# Side chains at the interface of a minibinder and a TIM barrel protein

The target is a xylose isomerase-like TIM barrel domain-containing protein from Actinomycetes.

Target sequence: MQISVQLYSVREAFSADPAGVLRRLAEIGFTAVEPFALMDHATTLAPLLAAHGLGAPSAHASLLTAEDPARVLATAAGLGVHTVVEPYHDRERWAREDDIRVTADRLNALAPLAAENGVRLGYHNHDAEARPIHEGRCGLEVLVDHLDPRIELELDTFWCAVGGTDPAALLRALGQRVQLVHLKDGPLSGDVRDQVALGEGEMDVPAILAAVDWLETGVIEFDDHDGDLFAALARSLTQLTQYLQEETA

Starting binder sequence: NLEALRRELRELQRDLRAARESIQEVKRHPGALGAETLADFQRYEQVLIRKIARVKRQIAAAQ

Computed backbone of the complex, before any changes:
């Protein structure tokens, strides 16, 4: 598993000093980052990724909302992004199968375009997609039933747990449809300011990692944190590295 | 056909309402909706307005 970090975690520092943030993440030990709001940041990131020896195996970009999704995908390809991930879709569309089918149809229409640009397409959940719905399945499971097999999931394991679904069990059920995970930790209250470094909260990260032996990339993220975000990212990297060494032992 | 266009219009109008709600939420609480920014939602609102206008014209032409 490659370890990456979602740049949203340090969005305020990144806005103020993109080069300094990337340098500091590389000094902490990251070799990969996941950009957010790709079209806002691509021009800034292009020279800086190379300068600091950082890859971008995945990036968040709004494809469903884009007027020209081909340009988004081409921009991602130009940065060396392997997977472009749709980060969010309307929270009210995850309770009814008809709404989930519409969402799948919209994503499926993008699959040939992603293939033409040499990139993979993914979808990233929040808590709404992970709420159990009728017959005990969550919206992500229903989505996958209707989703083009070329489209992958980036499972946010923390939001999955907040949504009321066991993330390790969901990973086993979805299998290799998941090729990326977001790894976050904290109390399952949903208050992002309470998020802490991996191993310091309520998430069973070892059980999550045991459920995904095929996984290409694990992405460390904070939506927010009450404290020094760079210190917390360093602790998360250290802890995740330890878990991965224990798993392979 | 006309039924498909009307269905598309209803879906777009629902999307526009949701986008406007997201804009207001992010204005009150920056970062509340994760990695998407106020600028992302504002661009999306404008795309939806244009798509709605196009579909309304198609419906008018088909009647």
């Amino acid at each position: 598993m490659q370890i990456s970090v979602q740049l949203y975690s340090v969005r305020e520092a990144f806005s103020a000093d993109p080069a300094g943030v990337l340098r500091r993440l590389a000094e902490i030990g990251f070799t990969a980052v996941e950009p957010f709001a790709l079209m806002d940041h691509a021009t800034t990131l292009a020279p800086l990724l190379a300068a600091h020896g950082l890859g971008a195996p995945s990036a968040h970009a709004s494809l469903l909302t884009a007027e020209d999704p081909a340009r988004v995908l081409a921009t991602a390809a130009g940065l060396g992004v392997h997977t472009v991930v749709e980060p969010y879709h309307d929270r009210e569309r995850w309770a009814r199968e008809d709404d989930i089918r519409v969402t799948a149809d919209r994503l499926n229409a993008l699959a040939p375009l992603a293939a033409e640009n040499g990139v993979r397409l993914g979808y990233h959940n929040h808590d709404a997609e992970a709420r159990p719905i009728h017959e005990g399945r969550c919206g992500l499971e229903v989505l996958v039933d209707h989703l083009d097999p070329r489209i992958e999931l980036e499972l946010d394991t923390f939001w999955c747990a907040v949504g009321g679904t066991d993330p390790a069990a969901l990973l086993r059920a979805l299998g290799q449809r998941v090729q990326l995970v977001h790894l976050k930790d904290g109390p399952l209250s949903g208050d992002v300011r309470d998020q802490v470094a991996l191993g310091e909260g309520e998430m069973d990260v070892p059980a999550i990692l045991a459920a995904v032996d095929w996984l290409e990339t694990g992405v460390i993220e904070f939506d927010d944190h009450d404290g020094d975000l760079f210190a917390a990212l360093a602790r998360s990297l250290t802890q995740l590295t330890q878990y991965l060494q224990e798993e392979t032992a | 056909n006309l039924e498909a266009l009307r269905r598309e219009l209803r879906e777009l109008q629902r999307d526009l309402r949701a986008a406007r709600e997201s804009i207001q939420e992010v204005k009150r609480h920056p970062g509340a909706l994760g990695a998407e920014t106020l600028a992302d939602f504002q661009r999306y609102e404008q795309v939806l307005i244009r798509k709605i206008a196009r579909v309304k014209r198609q419906i008018a032409a088909a009647q």

All structures and binding outcomes described here are computed predictions, not measurements.

## The two helices and their connecting loop

Does A to K at position 18 compromise binding? In the starting design, the first reference, A18 sits on the binder's first helix and rests against target D90.

Prediction: Yes, binding is severely compromised. No reliable bound structure emerges, so the lysine's contacts are unknown. Although a nearby aspartate might seem to invite a positive charge, the site probably lacks room for so long a side chain.

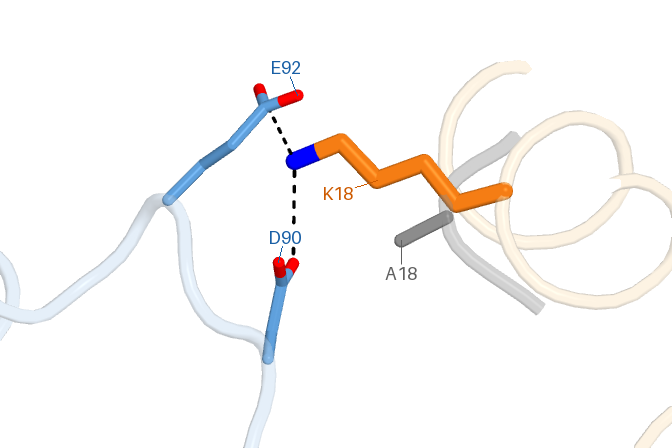
A to K at position 18, with the old side chain in gray, the new one in orange, and target D90 and E92 in blue. Here and below, any dashes link polar atoms that lie close in one sampled model; the description keeps to bonds found in a majority of the models.

Does A to V at position 35 make the binder bind better? A35 lies in the binder's loop, against target Y8.

Prediction: No, binding stays about the same. Valine keeps the Y8 contact and also reaches target Q6, H60 and P87. There seems to be room for a branched side chain, but the extra nonpolar contact brings no clear gain, and the reference keeps alanine.

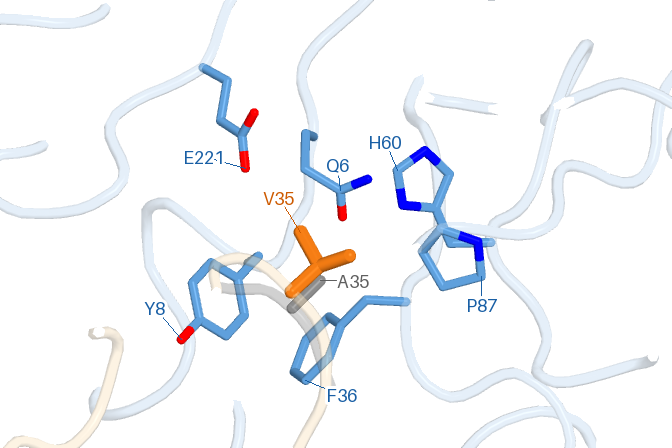
A to V at position 35, among target Q6, Y8, F36, H60, P87 and E221.

What does D to E at position 40 do to binding? The binder's D40, on the second helix, lies near another negative charge, the target's own D40.

Prediction: It strengthens binding, and this design becomes the reference. Glutamate rests against target A37 and forms a hydrogen bond with target S62. Its extra methylene probably lets the carboxylate escape the like charge and reach more suitable neighbors.

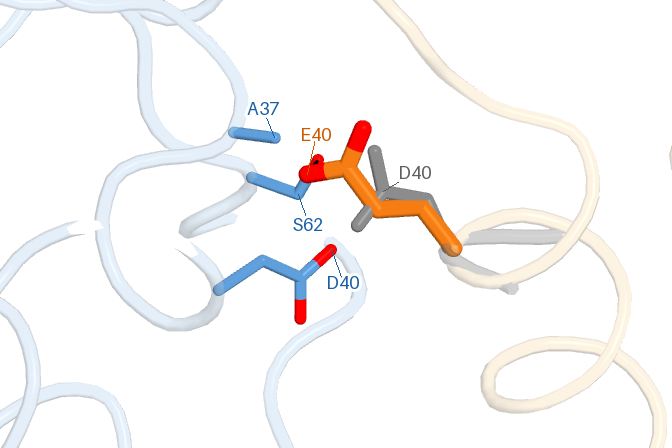
D to E at position 40, with target A37, D40 and S62.

## The first helix and the loop

Does E to Y at position 11 affect how the binder binds? E11, on the first helix, forms a salt bridge with target R93.

Prediction: It seems to: binding weakens sharply, and E11 stays. The variant cannot be placed on the target with confidence. Losing the negative charge that pairs with R93 is a likely cause, and the bulky ring may add to the problem.

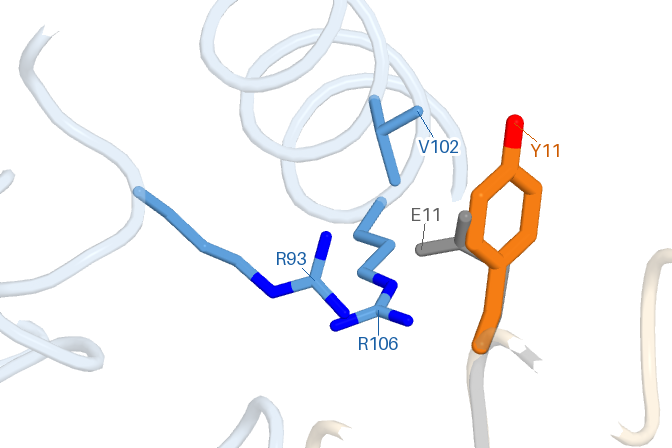
E to Y at position 11, overlaid on the reference pose beside target R93, V102 and R106.

Is binding compromised by S to D at position 22? S22, farther along the first helix, only grazes target Y88.

Prediction: No, binding is intact, at much the same level. Aspartate lies against Y88 and hydrogen bonds to it, while binder E21 comes close to the like charge of target E92. The two effects may cancel, and the substitution is not kept.

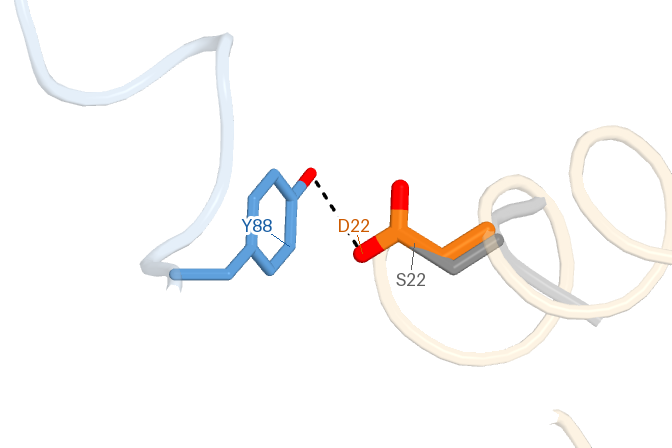
S to D at position 22, next to target Y88.

Does G to N at position 34 improve binding? This loop glycine uses its backbone to form a hydrogen bond with target Y8.

Prediction: No, the design binds far worse, and glycine remains. There is no dependable bound structure to inspect. Glycine fits tight spaces and allows unusual backbone angles, so asparagine may crowd the target or distort the loop.

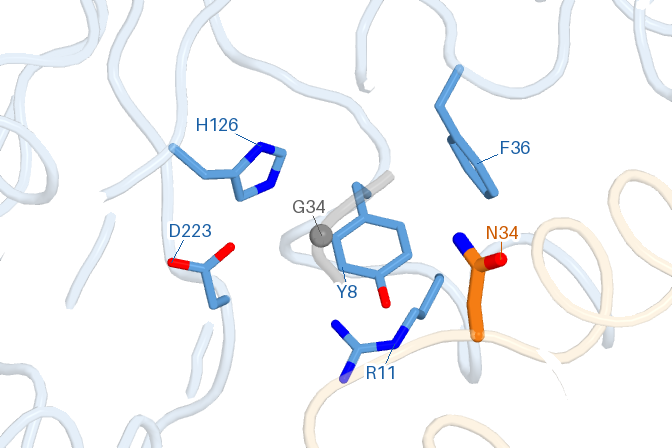
G to N at position 34, overlaid on the reference pose with target Y8, R11, F36, H126 and D223.

What happens to binding with E to M at position 36? In the loop, E36 hydrogen bonds to target S62 but also sits near the negative charge of target E86.

Prediction: Binding strengthens, and this design is the new reference. Methionine settles against target S62, P87 and Y88, and neither it nor binder E40 now hydrogen bonds to S62. Removing the repulsion and placing a nonpolar chain beside the proline and tyrosine rings probably outweighs those lost bonds.

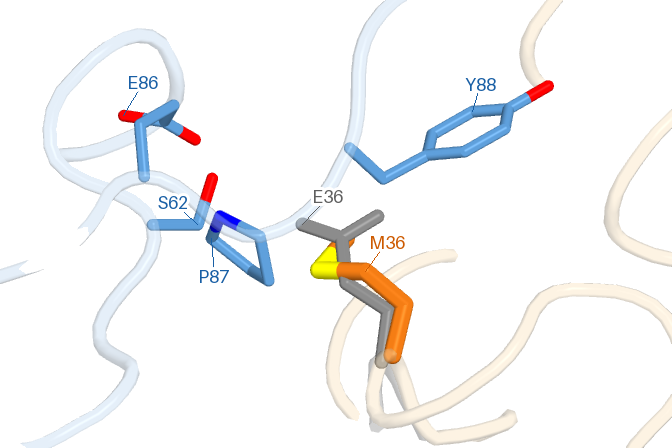
E to M at position 36, with target S62, E86, P87 and Y88.

Does S in place of E, that is E to S at position 21, affect binding? E21, on the first helix, lies close to the similarly charged target E92.

Prediction: It doesn't appear to, so E21 stays. Serine makes no lasting contact with the target, and binder E25 gains a salt bridge to target R91. Removing this like-charge pair may matter little because water already screens it.

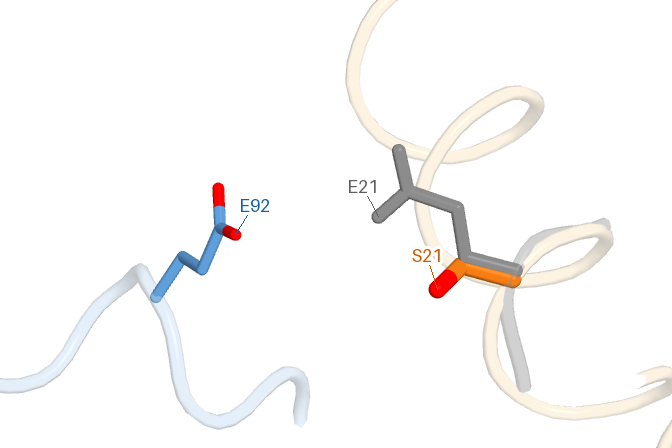
E to S at position 21, near target E92.

## The helices and their charged neighbors

Does V to I at position 47 compromise binding? V47, on the second helix, leans against target E67.

Prediction: No, binding is essentially unchanged. Isoleucine touches the same residue, and its additional carbon apparently finds nothing more to grip. The reference keeps valine.

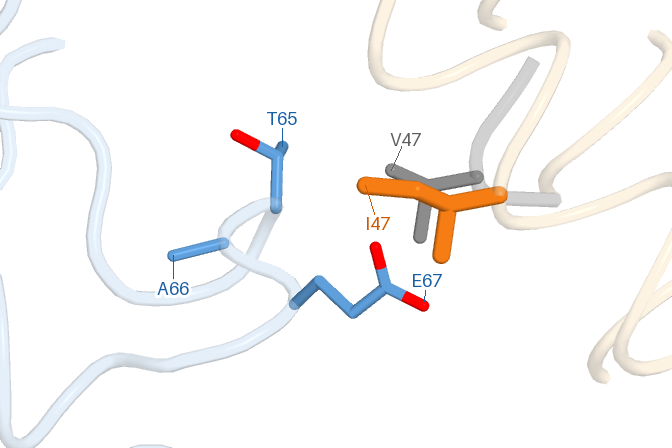
V to I at position 47, with target T65, A66 and E67.

Does the binder bind better with S to N at position 22? The reference serine, on the first helix, makes only glancing contact with target Y88.

Prediction: No, binding stays about the same, and serine is retained. Asparagine rests on Y88 and hydrogen bonds to both target Y88 and D90. Meanwhile binder R14 loses its hydrogen bond to the backbone of target E92 and its packing against target R93, so the design may simply trade one set of contacts for another.

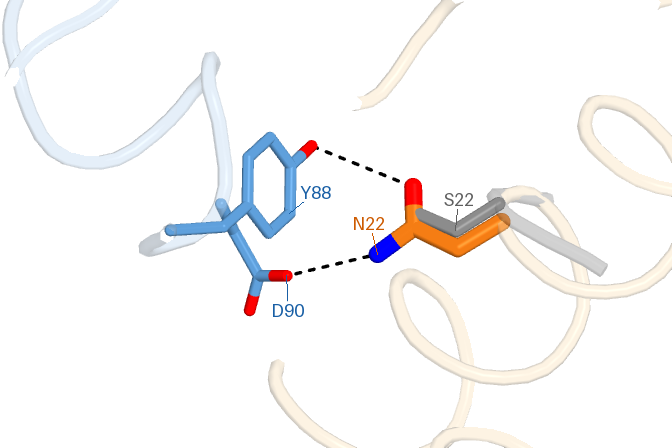
S to N at position 22, beside target Y88 and D90.

What does E to K at position 11 do to binding? On the reference's first helix, E11 still pairs with target R93.

Prediction: It weakens binding greatly and is not carried forward. Lysine finds no stable partner. Binder R14 also loses its hydrogen bond to the backbone of target E92, and binder D15 its salt bridge with target R106. Since tyrosine and lysine both fare badly here, this arginine-rich patch probably calls for a negative charge, which may also help hold neighboring contacts in place.

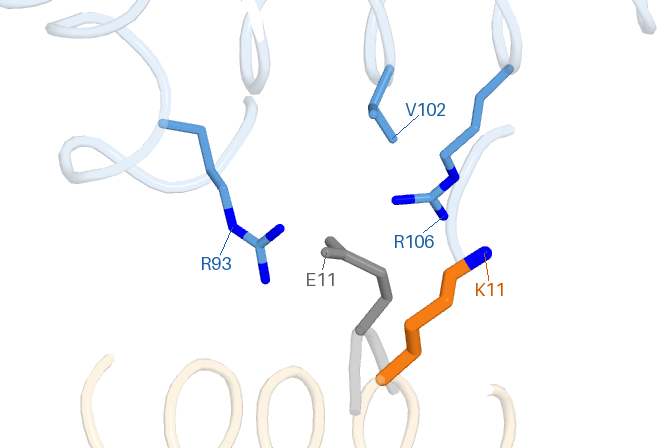
E to K at position 11, with target R93, V102 and R106.

Does R to K at position 50 change how the binder binds? R50, on the second helix, forms a salt bridge with target E67.

Prediction: It doesn't appear to. Lysine keeps the positive charge but makes no persistent target contact, which suggests that this salt bridge contributes little. Arginine stays in the reference.

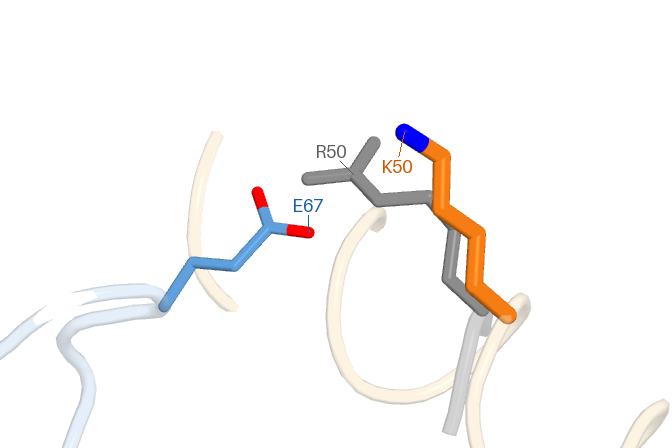
R to K at position 50, near target E67.

Is binding compromised by R to H at position 43? R43, also on the second helix, forms a salt bridge with target D40.

Prediction: Yes, binding is compromised, so R43 is kept. Histidine has no consistent contact with the target. It is shorter than arginine and mostly uncharged at neutral pH, so it probably lacks both the reach and the charge to hold the aspartate.

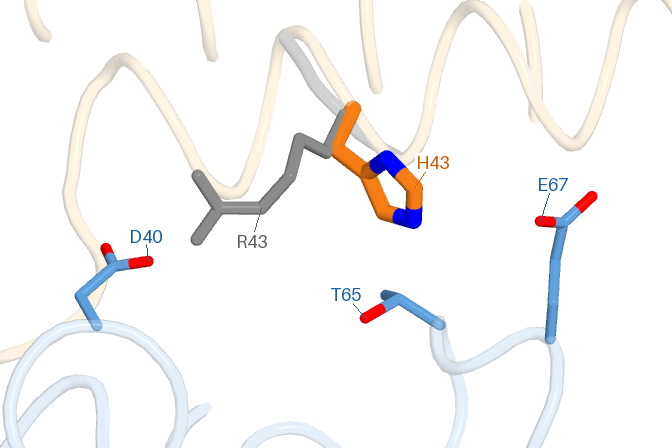
R to H at position 43, with target D40, T65 and E67.

## The loop and the adjoining end of the first helix

Does M to F at position 36 make binding stronger? M36, in the loop, lies against target S62, P87 and Y88.

Prediction: No, it stays about the same, and methionine remains. Phenylalanine covers the same three residues and adds target T65. The site seems to accept either a flexible or an aromatic nonpolar side chain, without rewarding the extra bulk.

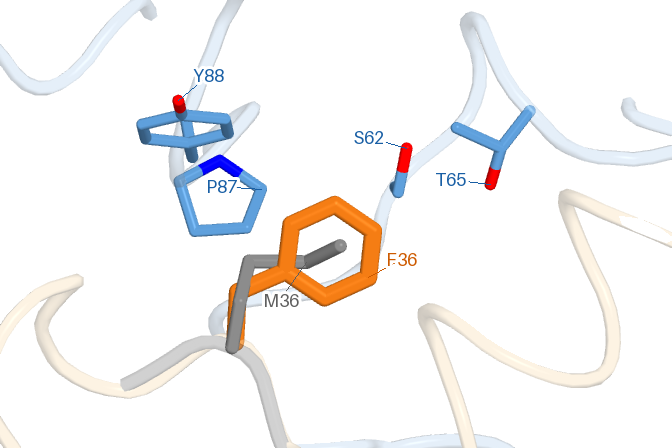
M to F at position 36, among target S62, T65, P87 and Y88.

What does G to S at position 31 do to binding? This loop glycine lightly brushes target Y8, R11, V192 and D223.

Prediction: Nothing notable; binding holds steady. Serine skims the same residues and target D224, apparently too lightly to matter. The position tolerates this small side chain, but the reference is unchanged.

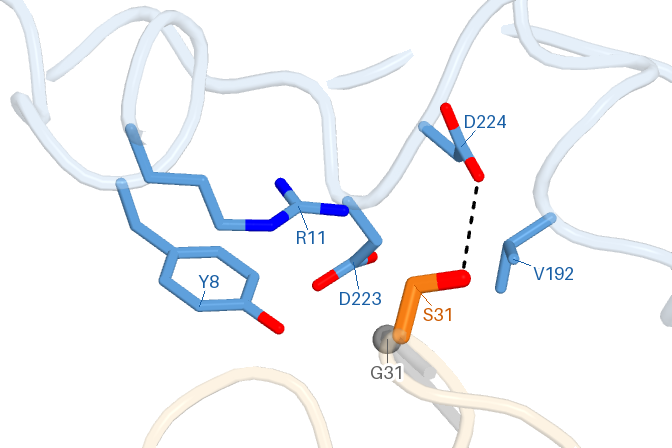
G to S at position 31, with target Y8, R11, V192, D223 and D224.

Does A to T at position 35 affect binding? The loop alanine of the reference rests against target Y8.

Prediction: It seems to: binding improves, and this design becomes the reference. Threonine fits against target Q6, Y8 and F36 and hydrogen bonds to target H60. Elsewhere, binder E25 gains a salt bridge with target R91, while binder A18 loses contact with target D90 and binder G34 loses its backbone hydrogen bond to target Y8. Valine, similar in shape, brings no gain in the starting design, so the hydroxyl's bond to H60 is the likeliest explanation.

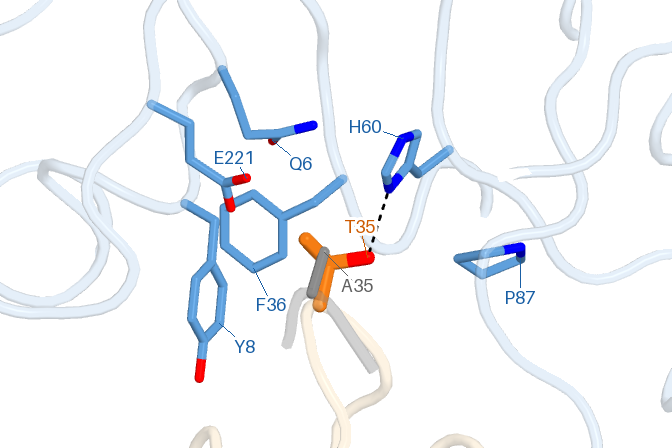
A to T at position 35, among target Q6, Y8, F36, H60, P87 and E221.

Does A to G at position 32 compromise binding? The backbone of A32, in the loop, hydrogen bonds to target R91.

Prediction: No, binding holds at about the same level, and alanine stays. Glycine makes no lasting target contact, and binder E25 also lets go of R91. In return, binder A18 again touches target D90, binder G34 regains its bond to target Y8, and binder T35 presses against target H60. These shifts plausibly balance out.

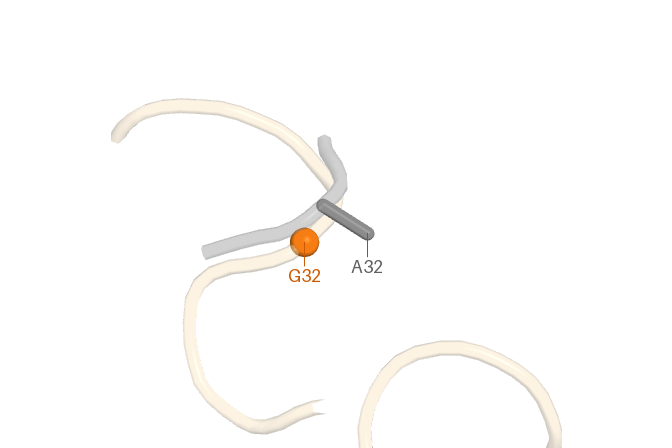
A to G at position 32, with no target residue near enough to be drawn.

Does E to Q at position 25 make the binder bind better? E25, on the first helix, forms a salt bridge with target R91.

Prediction: No, binding stays about the same, and the substitution is not kept. Glutamine has no regular partner on the target, and the backbone of binder A32 loses its hydrogen bond to R91. Both links to this arginine therefore seem dispensable.

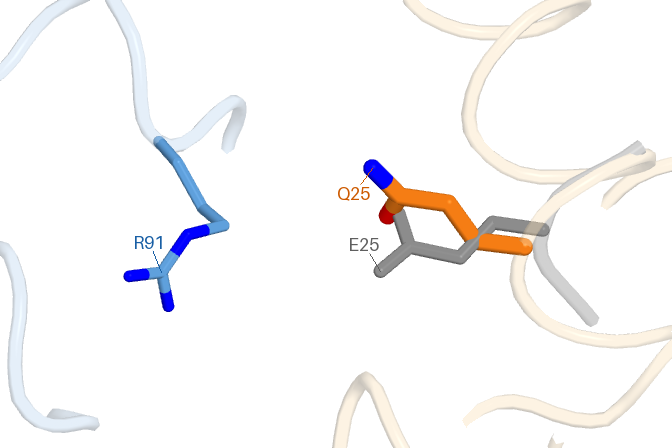
E to Q at position 25, near target R91.

## The whole interface

The best design overall carries D to E at position 40, E to M at position 36 and A to T at position 35. It is predicted to bind far better than the starting design, and its interface is modelled with confidence.

Final binder sequence: NLEALRRELRELQRDLRAARESIQEVKRHPGALGTMTLAEFQRYEQVLIRKIARVKRQIAAAQ

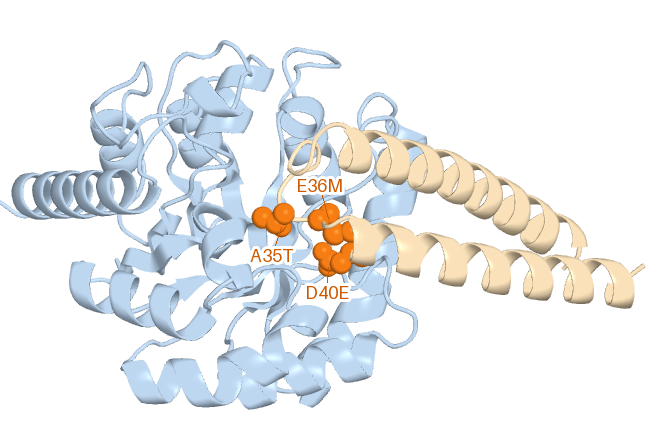
The final complex, with the target in pale blue, the binder in pale orange and the side chains that differ from the start as orange spheres.

On the binder's first helix, the predictions favor a negative charge at position 11, facing target R93, and a small residue such as alanine at position 18. Binder R14 and D15 add salt bridges nearby, though no substitution tests them.

In the loop, they favor glycine at position 34, a small hydrogen-bonding side chain at position 35 to meet target H60, and a sizeable nonpolar one at position 36 against target P87 and Y88. Threonine suits position 35, and methionine and phenylalanine serve about equally at position 36.

On the second helix, they favor glutamate over aspartate at position 40, and arginine at position 43 to pair with target D40. The substitutions tried at binder positions 21, 22, 25, 31, 32, 47 and 50 barely move predicted binding, even when hydrogen bonds or salt bridges come and go.

What the predictions advise against is tyrosine or lysine at position 11, lysine at position 18, asparagine at position 34, glutamate at position 36 beside target E86, and histidine in place of the long, positive side chain at position 43.